Researcher: An aspartate on a loop of the target, a glyoxalase from a Phycisphaerae bacterium, sits between arginines of the starting nanobody.

The target sequence is: MSTEANIEAGSEFLIVGVIETSIYVDDMKRSVDFYREILGFSLADAESGRRLTAMWAGPRQVLLICLRGGSVKPIEIRGGRIPPHDGRGPLHVCFGVPEESRESWRKRLAMKDIPLTGEVDWSTGGWSLYFDDPDGHVIELKSSDWSGRPI

The nanobody starts as: QVQLQESGGGLVQAGGSLRLSCAASGTTLIIRASGWYRQAPGKERELVASIRRFFPPKYADSVKGRFTISRDNAKNTVYLQMNSLKPEDTAVYYCAVRVRATTSPREYFDYWGQGTQVTVSS

Predicted complex (target, then binder):
Amino acid sequence: MSTEANIEAGSEFLIVGVIETSIYVDDMKRSVDFYREILGFSLADAESGRRLTAMWAGPRQVLLICLRGGSVKPIEIRGGRIPPHDGRGPLHVCFGVPEESRESWRKRLAMKDIPLTGEVDWSTGGWSLYFDDPDGHVIELKSSDWSGRPI
Amino acid sequence: QVQLQESGGGLVQAGGSLRLSCAASGTTLIIRASGWYRQAPGKERELVASIRRFFPPKYADSVKGRFTISRDNAKNTVYLQMNSLKPEDTAVYYCAVRVRATTSPREYFDYWGQGTQVTVSS
């Protein structure tokens, strides 16, 4: 049950979680509209960027929507240098949702004309709903953590 | 209720172009999907192109690269730009729209236009 990790070891090299993840898209407006209207995400910045748009996917977590091919060169900023990155689909992102919201999400996706592409009841507990975003990225809504406990 | 008004058909030489238009009207008009079908004499109606919000357009293999479907949301109008036309493209072309939400994975349409003739001469 108890790990060998202690406060000192955890504090020295602590990772507190994933705070940002990126997807790569062909049409920024289409993707921003999708995540706002389907998942209820909001812009983390004052306005959407042409090359990059950050959207809140949780209280302290962002989904970074990147125009495909738009970040293939390093970017110099006042604080340093951002190395290049890019990606192709299908990529996969999972968002946690409350256990009791399963039917509400099914109804919302149907009313928004978003087909389910998968549905799972996990033997460890909880469920998942899968659907595609506009670029074919696999979006998962999951009601449980990896241990099967409700989010 | 939705009404569809098609236009832009006609006679054209092989290699030419035509642009079909389909204007939709109605009292509560939420168009979830639009498409173009065609039916040649003695053949079954086939999907040519379709478009829906958030997702890339779909095309029949026989027209891919030559035809482009698009929409103008302000006018509730869907278009089919047909380039490099061949005699095989000769058919009645039908506009179709879907207004109902659906749980079906298959694309289907609620309302259909009357059709417009496209004739491609050699």

Modeller: That is the target's Asp113, salt-bridged to the binder's Arg52 and Arg98. Numbering runs sequentially along each chain, without an antibody scheme. All structures and outcomes here are computed, not measured.

Researcher: The first trial gives the binder glycine in place of Arg32, proline in place of Thr102 and valine in place of Thr103. What happens?

Modeller: Arg32, in CDR1, hydrogen-bonds to the target's Met111 backbone. In CDR3, Thr102 grazes target Ala110 and Asp113, while Thr103 rests against Ala110. The predicted loss is large, leaving no reliable pose to explain it.

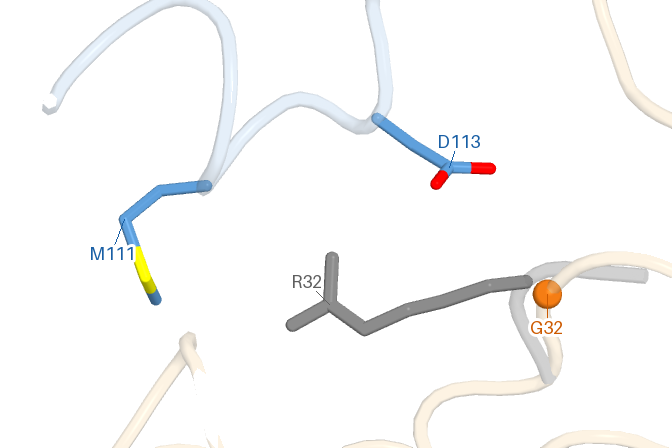
Glycine in place of Arg32 near target Met111 and Asp113, with old side chains gray, new ones orange and target residues blue. In every panel, a dashed line is a polar contact in that particular model; a bond that most other predictions lack is treated as absent in the text.

Researcher: Back on the starting design, what about tyrosine in place of Phe55 and phenylalanine in place of Pro105?

Modeller: Phe55, in CDR2, lies against target Ile114 and Pro134; Pro105, in CDR3, makes no lasting contact. Predicted affinity rises, and both swaps are kept. Tyr55 adds a hydrogen bond to the target's Asp132 backbone and contact with Pro115, while Phe105 covers target Pro115 and Thr117. Either swap could be responsible.

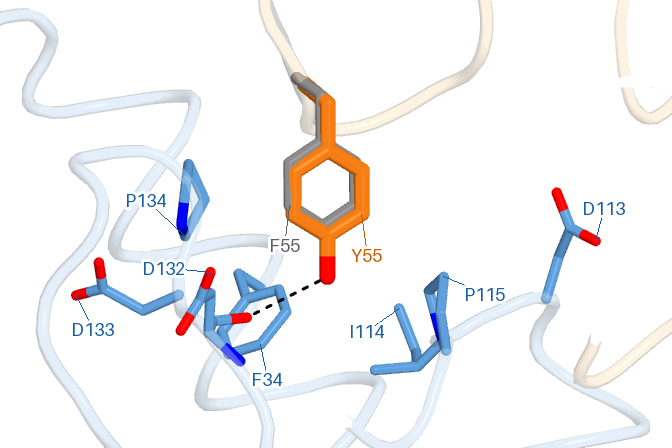
Tyrosine in place of Phe55, with target Ile114, Pro115, Asp132 and Pro134.

Researcher: And tyrosine in place of Phe54, with phenylalanine in place of Tyr55?

Modeller: Phe54 nestles against the target's helical Asp33, Phe34, Glu37 and Ile38, plus Ile114; Tyr55 holds that backbone bond. Predicted affinity is about level, so neither swap stays. Tyr54 hydrogen-bonds to target Glu37, perhaps offsetting the bond lost at position 55.

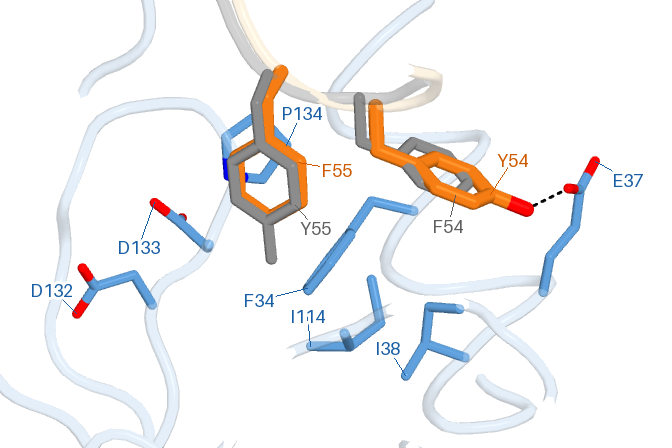
Tyrosine in place of Phe54 and phenylalanine in place of Tyr55, with target Glu37 and Asp132.

Researcher: What does valine in place of Phe54 do against that helix?

Modeller: The modelled interaction gets much weaker, with no dependable pose. Valine is hydrophobic but probably too short to fill the ring's space.

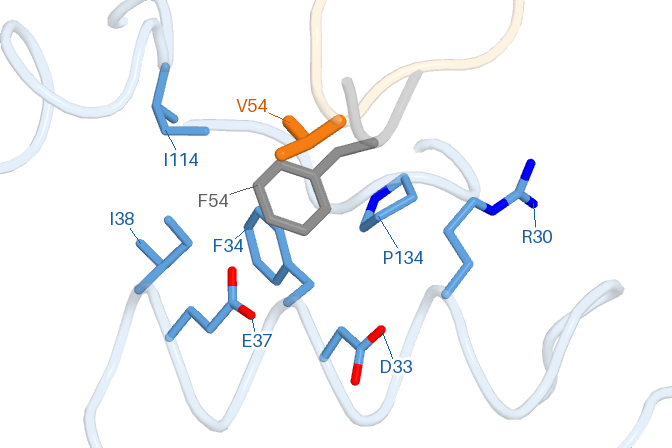
Valine in place of Phe54, with target Phe34, Ile38 and Ile114.

Researcher: How about isoleucine in place of Arg32, arginine in place of Thr102 and serine in place of Phe105?

Modeller: On the target, Arg32 bonds to Met111, Thr102 brushes Ala110 and Asp113, and Phe105 covers Pro115 and Thr117. The combination is predicted to destabilize the complex greatly. No trustworthy pose emerges, and the blame cannot be divided.

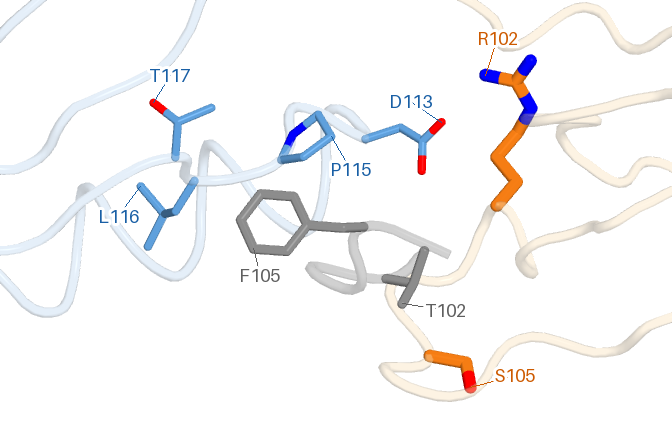
Serine in place of Phe105 and arginine in place of Thr102, with target Asp113, Pro115 and Thr117.

Researcher: Serine in place of Arg32 and threonine in place of Arg98?

Modeller: These arginines hold the target's Met111 backbone and Asp113 carboxylate, respectively. Predicted affinity falls steeply, and the binder's placement becomes uncertain. Removing positive charge around the aspartate is a plausible cause.

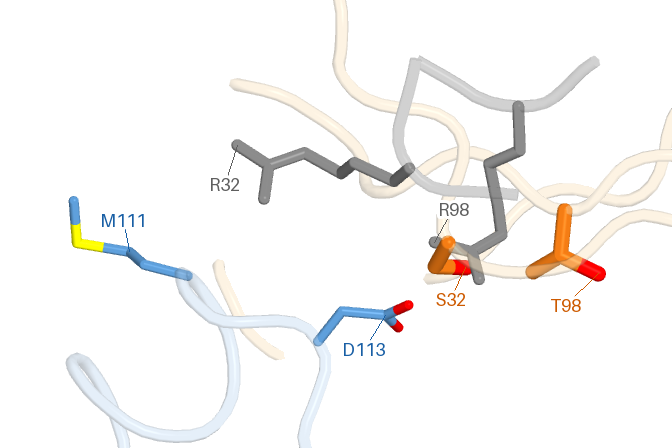
Serine in place of Arg32 and threonine in place of Arg98, with target Met111 and Asp113.

Researcher: What follows from phenylalanine in place of Arg98 and leucine in place of Ala101?

Modeller: From CDR3, Arg98 pairs with target Asp113 and Ala101 touches target Met111. This brings a large predicted loss, without a credible pose. The missing salt bridge or leucine's bulk might explain it.

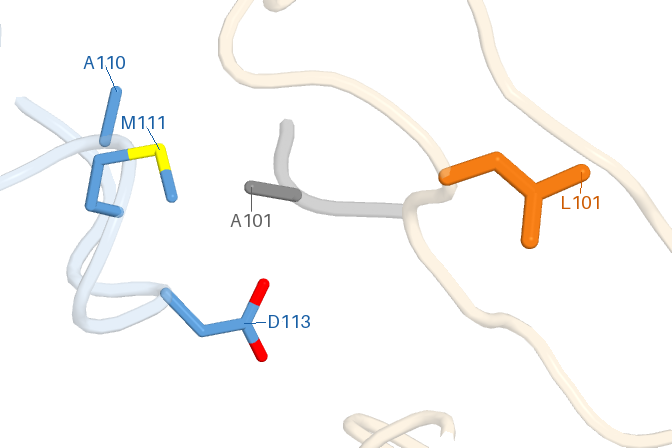
Leucine in place of Ala101, with target Ala110, Met111 and Asp113.

Researcher: And histidine in place of Phe54, the ring against the target's helix?

Modeller: That is predicted to weaken binding. His54 keeps target Phe34, Ile38 and Ile114 and bonds to the Lys112 backbone, but loses Asp33 and Glu37. A smaller, more polar ring seems less suited to this largely hydrophobic patch.

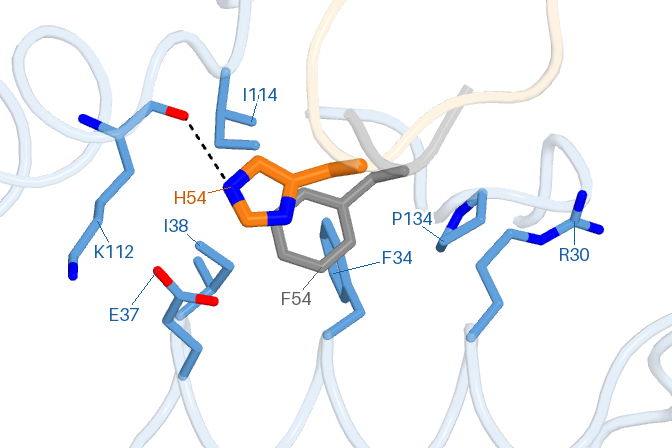
Histidine in place of Phe54, with target Phe34, Ile38 and Lys112.

Researcher: Consider asparagine in place of Arg53, leucine in place of Tyr55 and methionine in place of Pro56, all in CDR2.

Modeller: Arg53 salt-bridges to target Glu37, Tyr55 lies across the target's loops, and Pro56 skims target Arg30 and Pro134. The modelled interaction gets far weaker, with no settled pose. Losing the charge or the ring could each contribute.

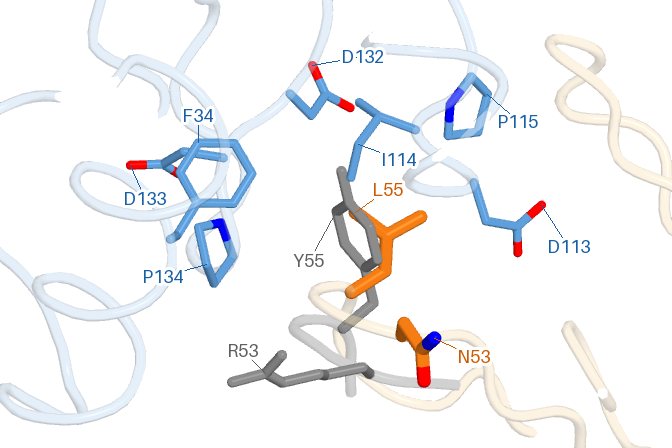
Leucine in place of Tyr55 and asparagine in place of Arg53, with target Ile114, Asp132 and Pro134.

Researcher: What of tyrosine in place of Arg53, histidine in place of Tyr55 and isoleucine in place of Ser104?

Modeller: Arg53 and Tyr55 have those same partners, and Ser104 lightly touches target Pro115. Predicted affinity falls sharply. Without a reliable pose, I can only suspect the CDR2 swaps.

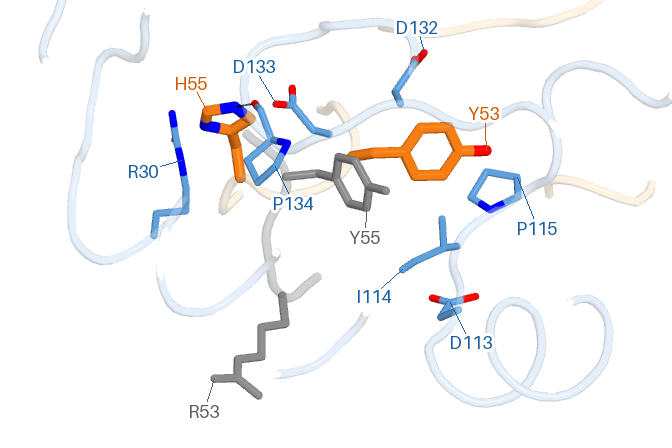
Histidine in place of Tyr55 and tyrosine in place of Arg53, with target Ile114, Pro115 and Asp132.

Researcher: Glycine in place of Phe54, where the ring meets target Phe34 and Ile38?

Modeller: The predicted loss is large, and no convincing pose remains. Lacking a side chain, glycine presumably leaves that patch uncovered.

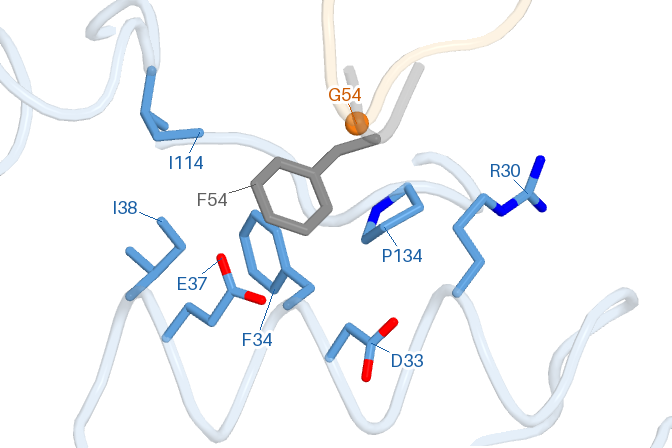
Glycine in place of Phe54, with target Phe34, Glu37 and Ile38.

Researcher: How does methionine in place of Arg32 fare, given arginine's bond to target Met111?

Modeller: Predicted binding is essentially unchanged, so the best design so far keeps arginine. Met32 leans on target Asp113 instead, suggesting that neither the charge nor that bond is essential here.

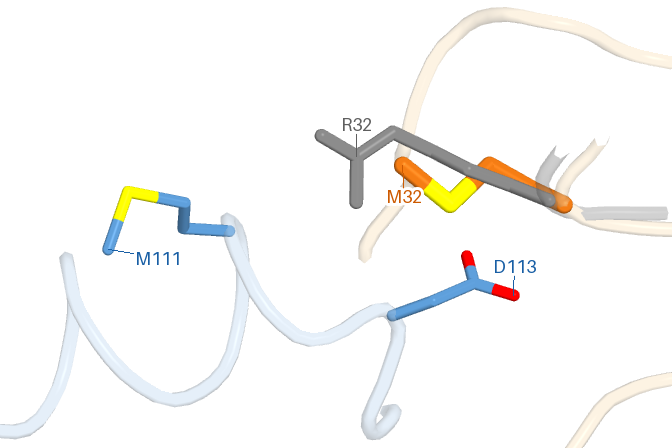
Methionine in place of Arg32, with target Met111 and Asp113.

Researcher: And isoleucine in place of Tyr55?

Modeller: Tyr55 contacts target Ile114, Pro115 and Pro134 and bonds to Asp132. The swap is predicted to weaken binding severely, leaving the pose unresolved. Since phenylalanine is tolerated here, losing the flat ring probably matters more than losing the hydroxyl.

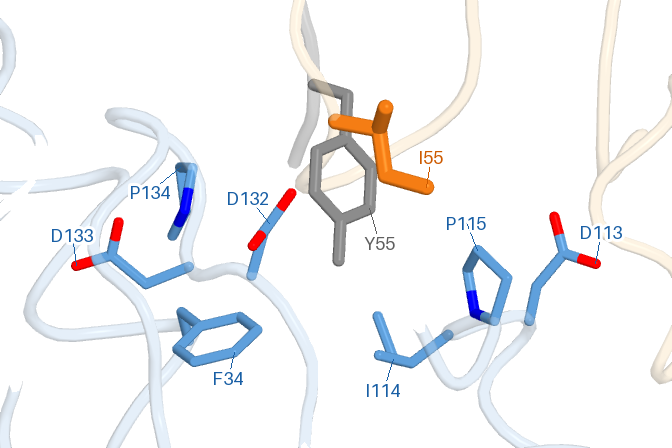
Isoleucine in place of Tyr55, with target Ile114, Asp132 and Pro134.

Researcher: What about tyrosine in place of Arg32, proline in place of Ala101 and threonine in place of Ser104?

Modeller: Arg32 and Ala101 meet target Met111, while Ser104 grazes target Pro115. The modelled interaction gets stronger, making this the best design so far. Tyr32 and Pro101 press against target Asp113, Pro101 retains Met111, and Thr104 remains peripheral. Tyr55 loses target Pro115, and Thr103 loses target Ala110. A snugger fit around the aspartate or a stiffer CDR3 may help, though no swap is isolated.

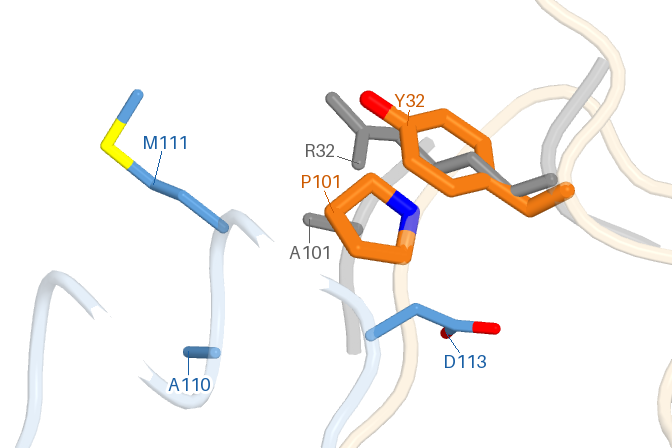
Proline in place of Ala101 and tyrosine in place of Arg32, with target Ala110, Met111 and Asp113.

Researcher: From there, leucine in place of Pro56 and lysine in place of Pro101?

Modeller: Pro56 skims target Arg30 and Pro134; Pro101 sits against target Met111 and Asp113. The pair is predicted to destabilize the complex badly, with no dependable pose. Longer side chains might crowd the interface, or the binder's loops might slacken.

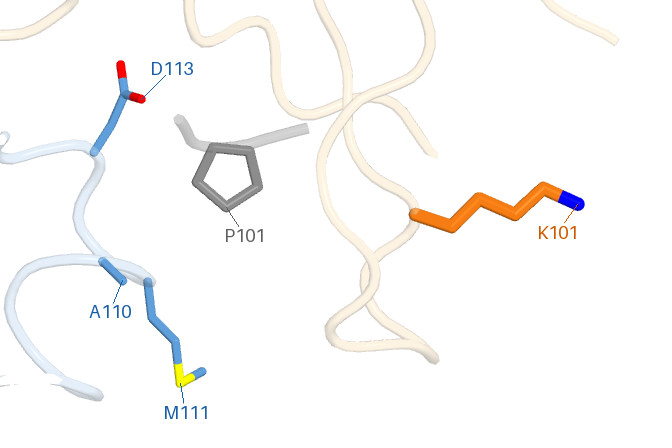
Lysine in place of Pro101, with target Ala110, Met111 and Asp113.

Researcher: And threonine in place of Tyr108, a CDR3 residue without persistent target contact?

Modeller: It gives a predicted gain and is carried forward. Thr108 has no regular partner on the target either, so the contacts do not explain this.

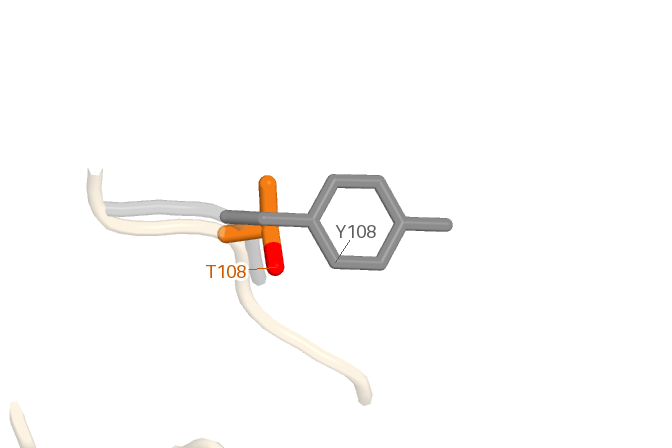
Threonine in place of the binder's Tyr108.

Researcher: What about lysine in place of Arg53 and lysine in place of Arg106?

Modeller: Arg53 pairs with target Glu37, while Arg106 makes no consistent contact. Predicted affinity holds about steady, and the arginines stay. Lys53 preserves the salt bridge, so either positive side chain appears to serve.

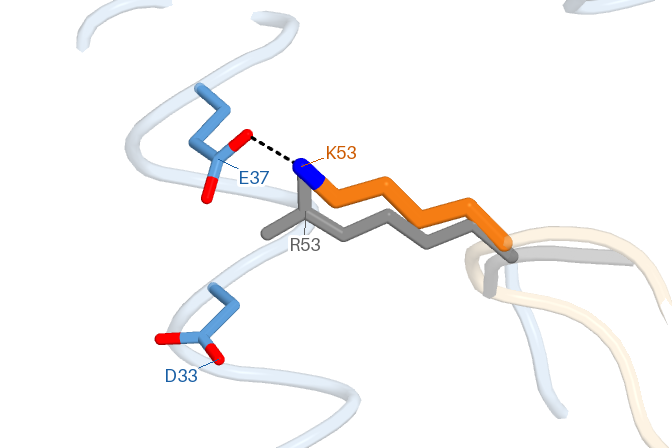
Lysine in place of Arg53, with target Asp33 and Glu37.

Researcher: Which design is best overall?

Modeller: The one that gains Tyr32, Tyr55, Pro101, Thr104, Phe105 and Thr108. Its predicted binding is far stronger than at the start, with moderate confidence in the interface.

Its sequence is: QVQLQESGGGLVQAGGSLRLSCAASGTTLIIYASGWYRQAPGKERELVASIRRFYPPKYADSVKGRFTISRDNAKNTVYLQMNSLKPEDTAVYYCAVRVRPTTTFRETFDYWGQGTQVTVSS

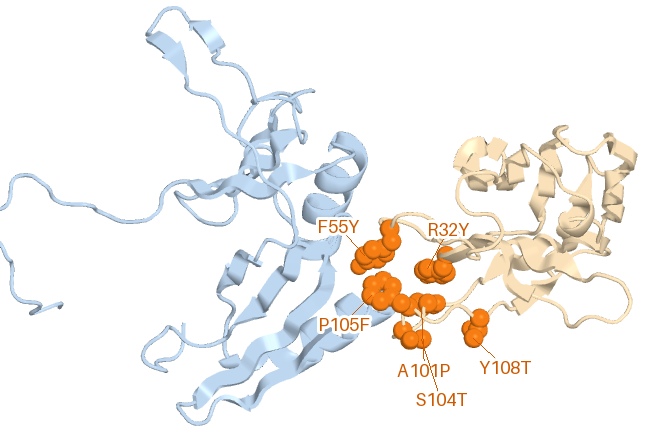
The final complex, with the target pale blue, the binder pale orange and side chains that differ from the start as orange spheres.

Researcher: So what does this target want from a binder?

Modeller: The predictions favor aromatic rings in CDR2: phenylalanine, or perhaps tyrosine, at 54 against the target's helix, and tyrosine or phenylalanine at 55 against target Ile114 and Pro134. They favor a positive charge at 53 for target Glu37 and arginines at 52 and 98 for target Asp113, although Arg52 is never varied and Arg98 never alone. Tyrosine at 32 and proline at 101 beside that aspartate, and phenylalanine at 105 over target Pro115, are favored within combinations; threonine at 108 is favored by itself. They argue against small side chains or histidine at 54, aliphatic ones at 55, and combinations that strip away salt bridges or the prolines at 56 and 101.